# Reading a nanobody interface with an acyl carrier protein

The target is a putative acyl carrier protein from Mycobacteriales: METLSPQFDARIRSVLDKLGKMPVAASDIDSASDLYDSGLTSHSSVNVMIGLEDEFDIEFPDSMLQKSTFASIDAISAAVSQLAG

The starting binder is a nanobody (VHH): QLQLQESGPGLVKPSETLSLTCTVSGGSVSDRRYLWGWIRQPPGKGLEWIGDIYGENFPHYNPSLENRVTISVDTSKNQFSLKLSSVTAADTAVYYCARFVLDLDSEAGIDVRGQGTLVTVSS

Folding the sequences together gives this model.
Amino acid sequence: METLSPQFDARIRSVLDKLGKMPVAASDIDSASDLYDSGLTSHSSVNVMIGLEDEFDIEFPDSMLQKSTFASIDAISAAVSQLAG
Amino acid sequence: QLQLQESGPGLVKPSETLSLTCTVSGGSVSDRRYLWGWIRQPPGKGLEWIGDIYGENFPHYNPSLENRVTISVDTSKNQFSLKLSSVTAADTAVYYCARFVLDLDSEAGIDVRGQGTLVTVSS
Repeated sequence: METLSPQFDARIRSVLDKLGKMPVAASDIDSASDLYDSGLTSHSSVNVMIGLEDEFDIEFPDSMLQKSTFASIDAISAAVSQLAG
Repeated sequence: QLQLQESGPGLVKPSETLSLTCTVSGGSVSDRRYLWGWIRQPPGKGLEWIGDIYGENFPHYNPSLENRVTISVDTSKNQFSLKLSSVTAADTAVYYCARFVLDLDSEAGIDVRGQGTLVTVSS
């Protein structure tokens, strides 16, 4: 009952593949792994954030506009779940 | 029409902090479609990106400068600022504030630029 939505995970990974500009496929990244270590850059993380807002029809509040919010797939999933919920 | 105007001292002593402010008119620094930041052009050289900021808490800095650079936003005054610490003569340049737009390749392109202000680092 309390589980991460598989549908959020797949949609998050799709946005990362489209906009993250990382040298590895999102399917190869563990959900807890640091995305910046996997090649996410400061500017690509902004594009990912904008893409997530479009994908989930959400708007990130100013308090979430920081690197830690986008540091892992798990972190992104938590933020999206809180806003989409 | 959006306009950007740099302000701050034109002369800074070595080892001190260069501090500039950009006043935004005809638009808002809170506009989440854009990033706000700084570029510079040393004499006889090309443009160098210094950094930009998204919102109030999401800055991005040139790695060669990141240990000395702070960019911040003051939404109440519709301004953003640059602080560059521990300056040397190599930091002498024309400094421009700018509004940036990210493309899908995560490259920041300048959308609007200020007139520029010369900052000379000299004792």

Residues are numbered sequentially along each chain, not by an antibody scheme. Every structure and effect described here is a computational prediction, with no binding measurements behind it.

The site includes a helical stretch of the target (S42, H43, V46, N47, M49) and a loop that runs from acidic E59 and D62 to L65 and Q66. In the starting design, the binder's W49, D52, H60, L102 and S106 surround target H43. The CDR2 aromatics Y54 and F58 cover target V46 and L65, while CDR1's R32 pairs with target E53 and E59. CDR3 reaches target N47 and K21.

Each variant is built on the current lead, the best design so far, and compared with it. All mutations are in the binder.

## 1. L104→E

L104 in CDR3 only grazes target L19, K21 and N47. The variant scores above the starting design and becomes the current lead. E104 keeps a marginal contact with target K21, and binder F58 loses its contact with target F70. Glutamate may suit an exposed edge near a lysine better than leucine does, although it forms no salt bridge.

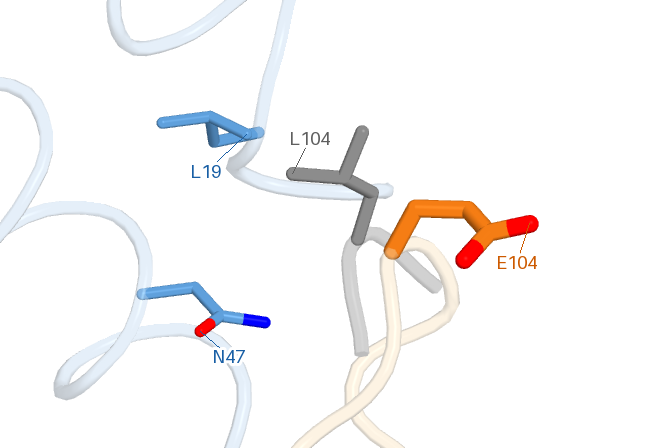
L104→E beside target L19 and N47, with the old side chain gray, the new one orange and target residues blue. Throughout, dashed lines are the polar contacts of just the one model drawn; the discussion ignores those that don't recur across predictions.

## 2. Y54→F

In the current lead, CDR2's Y54 lies against target V46, M49, I50 and L65. Removing its hydroxyl is computed to be neutral, so tyrosine stays. F54 keeps these contacts except I50; elsewhere, binder F58 regains target F70 and binder H60 loses its hydrogen bond to target S42. The ring probably does most of the work on this nonpolar patch.

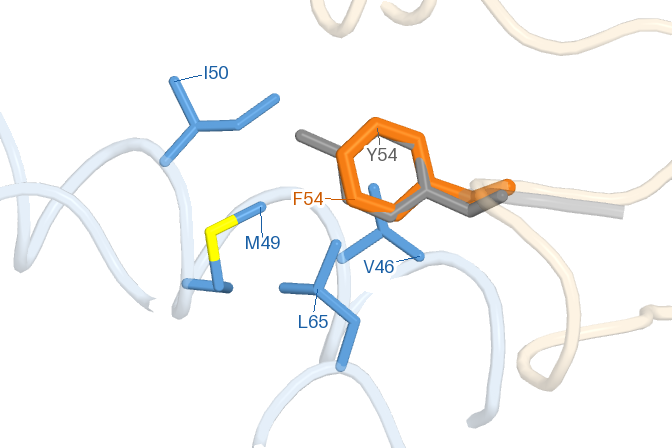
Y54→F with target V46, M49, I50 and L65.

## 3. Y54→L/E104→L

Leucine replaces both the ring on that same patch and the glutamate near target K21. The pair is inferior by the score and is dropped. No reliable pose emerges. Undoing the mutation of variant 1 presumably costs something, and leucine may cover the patch less well than a ring, but its share is not isolated.

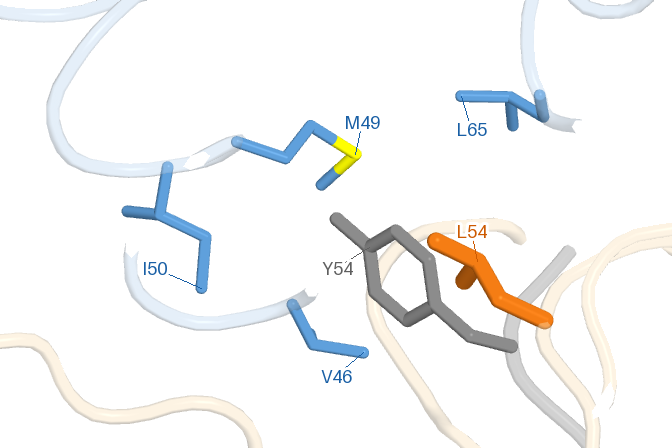
Y54→L with target V46, M49, I50 and L65.

## 4. L35→Y/N57→Q

L35 in CDR1 brushes target H43, and N57 in CDR2 lies at the fringe of target D62, L65 and Q66. Together the mutations are predicted to destabilize the complex greatly, and neither is kept. The binder cannot be placed with confidence. A bulky tyrosine might crowd the residues around target H43, though the glutamine could also be responsible.

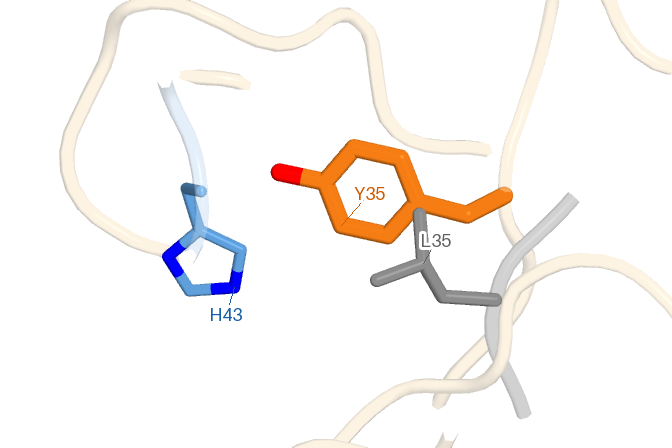
L35→Y beside target H43.

## 5. R32→K/H60→Q

R32 forms salt bridges with target E53 and E59, hydrogen-bonds to the target's F60 backbone and rests on its L65. In CDR2, H60 contacts target S42 and H43 and bonds to the S42 backbone. The variant scores about level with the current lead and is not adopted.

K32 pairs with target D62 instead, Q60 makes hydrogen bonds to the backbone at target S42 and H43, and binder F58 regains target F70. A loss at one position may be offset at the other.

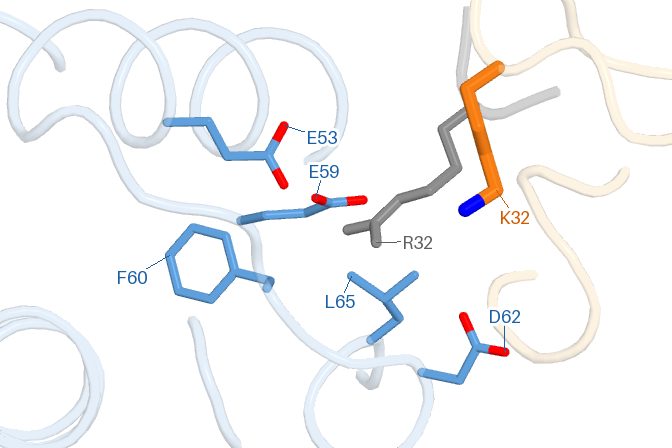
R32→K among target E53, E59, F60, D62 and L65.

## 6. L102→S/S106→T

In CDR3, L102 sits against target H43, V46 and N47, while S106 contacts target H43 and S44 and hydrogen-bonds to N47. This combination is expected to hurt, so the current lead stands. Its pose is uncertain. Serine gives up nonpolar surface and threonine adds a methyl group close to the helix; either could explain the result.

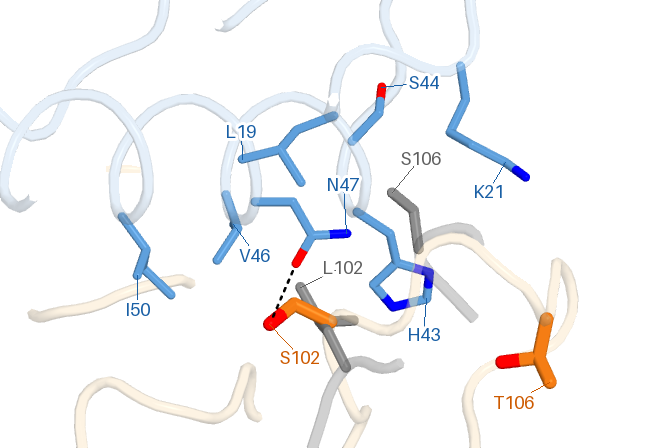
L102→S/S106→T with target residues including H43, S44, V46 and N47.

## 7. R32→K

The arginine that bridges target E53 and E59 now changes alone. The mutation is computed to be unfavorable and is discarded. There is no dependable pose, but lysine probably cannot reproduce the spread of bonds made by arginine's guanidinium group. By inference, H60→Q compensates for this loss in variant 5.

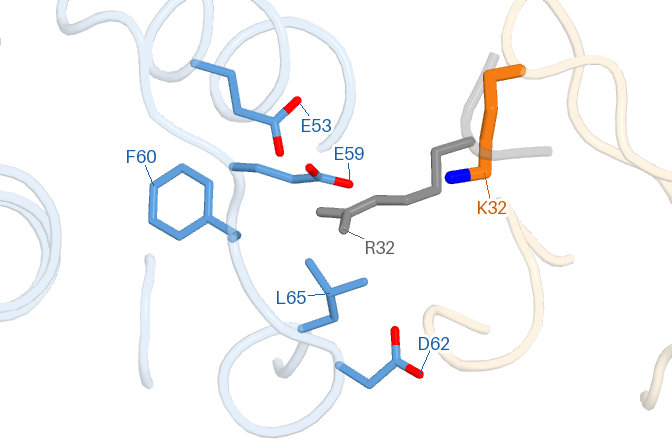
R32→K with target E53, E59, F60, D62 and L65.

## 8. D52→S

D52 in CDR2 touches target H43 and hydrogen-bonds to it. With serine, the design scores far below the current lead and is set aside. The prediction settles on no clear arrangement. A short, neutral side chain is plausibly a poor substitute for a carboxylate facing the imidazole ring.

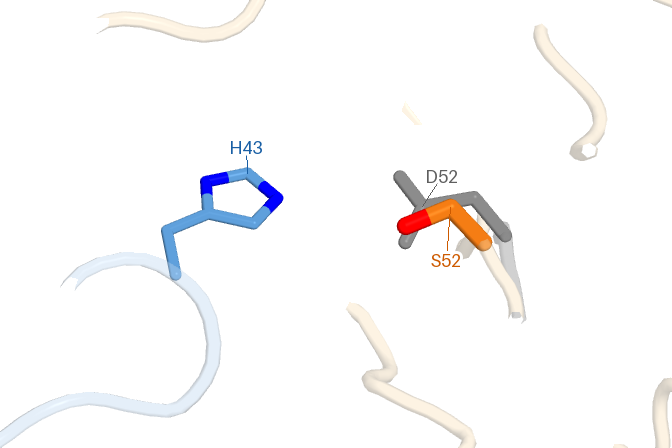
D52→S beside target H43.

## 9. D52→E

The same partner of target H43 now keeps its charge and grows by one methylene. This is predicted to destabilize the complex severely, so D52 remains. Again the pose is unresolved. Taken with the serine result, this suggests that the site needs a carboxylate at just the reach of aspartate.

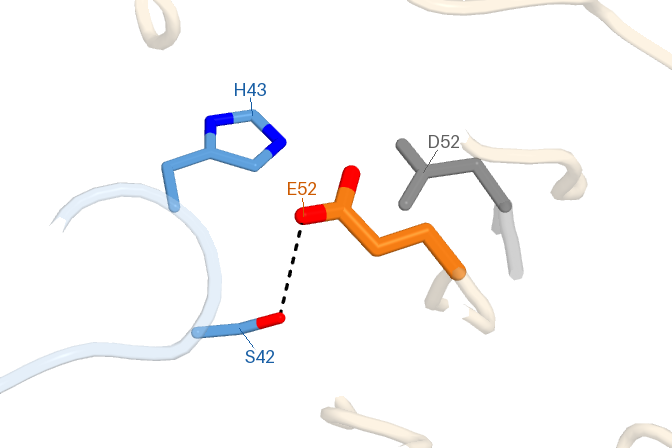
D52→E beside target S42 and H43.

## 10. H60→N/D103→T

H60 lies against target S42 and H43 and bonds to the S42 backbone, while D103 in CDR3 bonds to target N47 through its own backbone. The variant is superior by the score, and both mutations enter the current lead.

N60 keeps both neighbors and hydrogen-bonds to target S42, T103 preserves the backbone bond, and binder F58 regains target F70. A compact amide may fit better, or shedding a negative charge may help against an acidic target. Neither mutation can be credited alone.

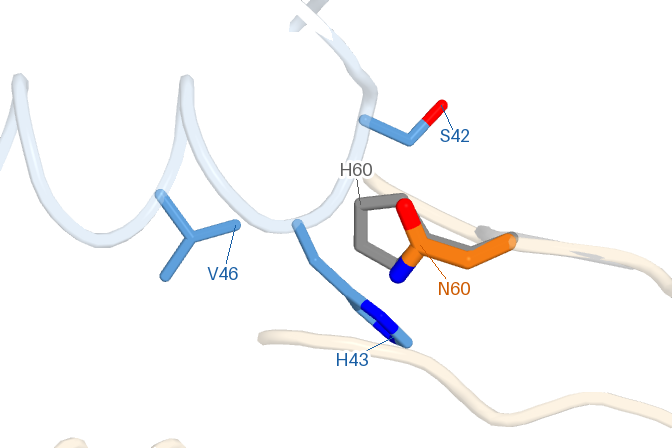
H60→N with target S42, H43 and V46.

## 11. N57→F

N57 makes only glancing contact with target D62, L65 and Q66. Phenylalanine is expected neither to help nor to hurt, and is not carried forward. The ring does settle against target D62, but a carboxylate probably offers a nonpolar group little reward.

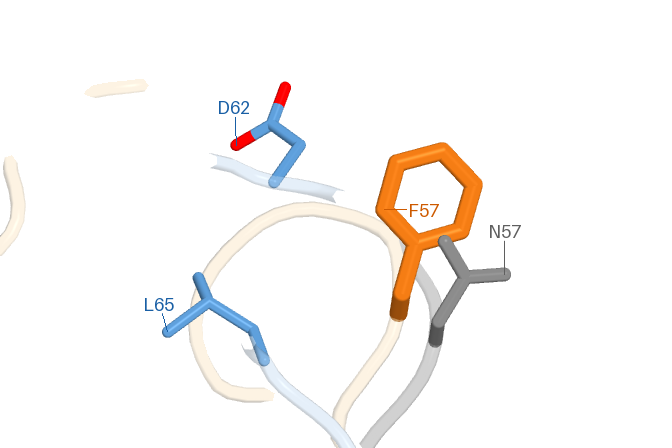
N57→F near target D62 and L65.

## 12. T103→H

T103 engages target N47 through its main chain. The score is essentially unchanged with histidine, so threonine stays. The backbone bond survives, as it does with aspartate, which may explain the tolerance. Binder D105 loses its salt bridge to target K21 and binder S106 its hydrogen bond to target N47, suggesting that neither bond is essential.

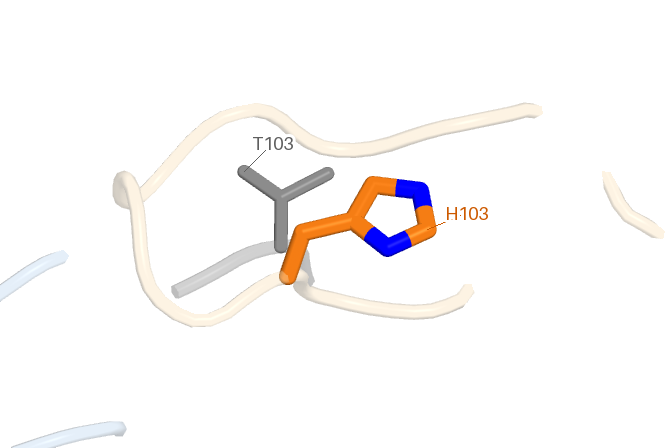
T103→H, with no target residue close enough to be drawn.

## 13. F58→E

F58 nestles among target S45, V46, L65, Q66, K67 and F70. Glutamate is computed to be highly unfavorable and is rejected. No trustworthy pose results. The likely cause is the loss of aromatic packing, together with the cost of burying a charge on a largely nonpolar surface.

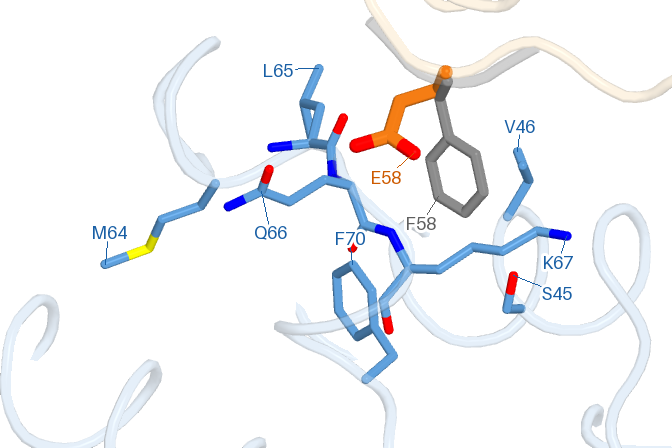
F58→E laid onto the earlier design's pose, with target residues including V46, L65 and F70.

## 14. F58→W

Tryptophan replaces the same phenyl ring amid target V46, L65 and F70. The mutation is predicted to stabilize the complex greatly, and this variant becomes the current lead. W58 keeps the old contacts, extends to target M49 and hydrogen-bonds to target S45. The indole seems to fill the hollow more completely, while offering a polar NH without glutamate's charge.

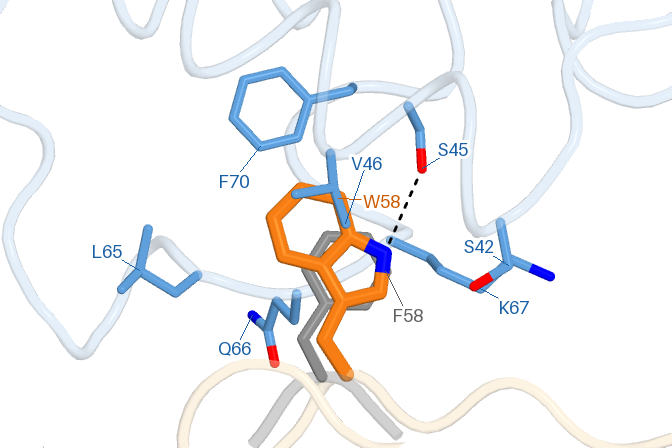
F58→W with target residues including S45, V46, L65 and F70.

## 15. L35→T/W58→F

L35 skims target H43, while W58 occupies the hollow and bonds to target S45. The variant is far inferior by the score and is dropped. Its binding geometry is uncertain. Reversing variant 14 could account for much of the loss, but earlier designs with F58 have a defined pose, so L35→T may contribute too.

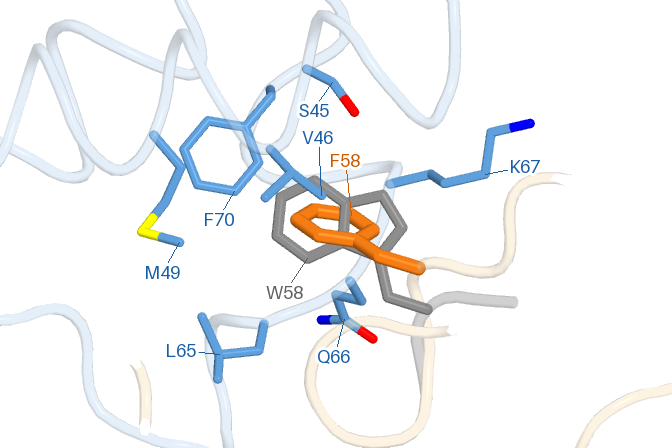
W58→F with target residues including S45, M49, L65 and F70.

## 16. S106→G

S106 rests against target H43 and S44 and hydrogen-bonds to target N47. Glycine scores on a par with the current lead, which keeps its serine. G106 retains only faint contact with those residues. As in variant 12, the hydrogen bond appears to be worth little, perhaps because water can replace it.

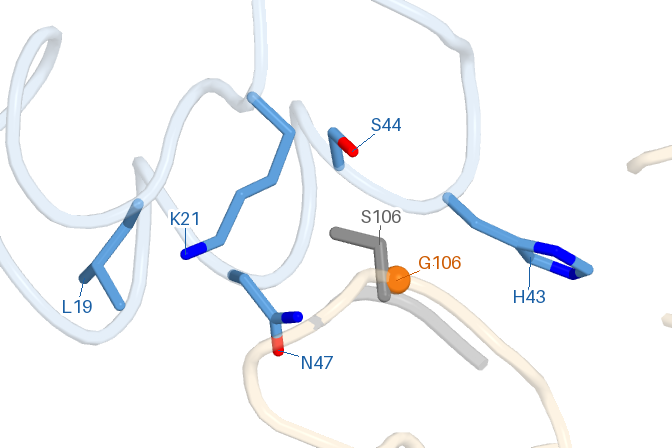
S106→G with target L19, K21, H43, S44 and N47.

## The final design and what the target wants

The best design overall carries F58→W/H60→N/D103→T/L104→E: QLQLQESGPGLVKPSETLSLTCTVSGGSVSDRRYLWGWIRQPPGKGLEWIGDIYGENWPNYNPSLENRVTISVDTSKNQFSLKLSSVTAADTAVYYCARFVLTEDSEAGIDVRGQGTLVTVSS

It scores far above the starting design, and its interface is predicted with confidence. In this model, binder R32 also pairs with target D62. The hydrogen bond to target S42 comes from the backbone of binder P59, with N60 packed alongside.

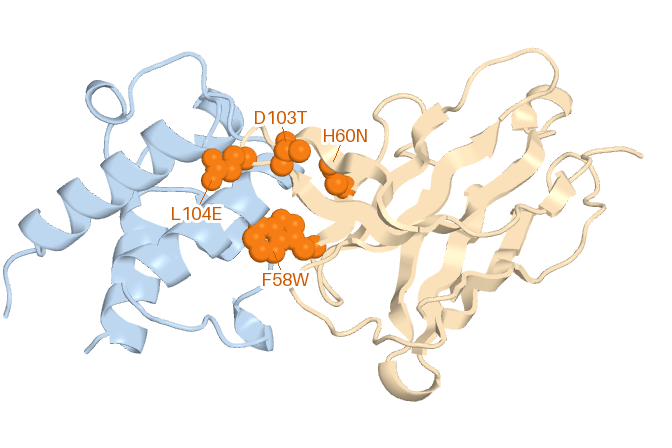
The final complex, with the target pale blue, the binder pale orange and side chains that differ from the start as orange spheres.

The predictions favor a binder anchored by CDR2. Position 58 calls for a large aromatic, with tryptophan the best of those tried, and position 52 for an aspartate facing target H43. Either tyrosine or phenylalanine serves at 54, and arginine is preferred over lysine at 32, opposite the target's acidic cluster.

Evidence from paired mutations is less direct, but supports leucine at binder positions 35 and 102, and N60 together with T103. At the rim, glutamate is favored over leucine at 104, while 57, 103 and 106 each tolerate a substitution without gain. The changes most clearly expected to hurt are putting a negative charge at 58 and altering the charge or reach of D52.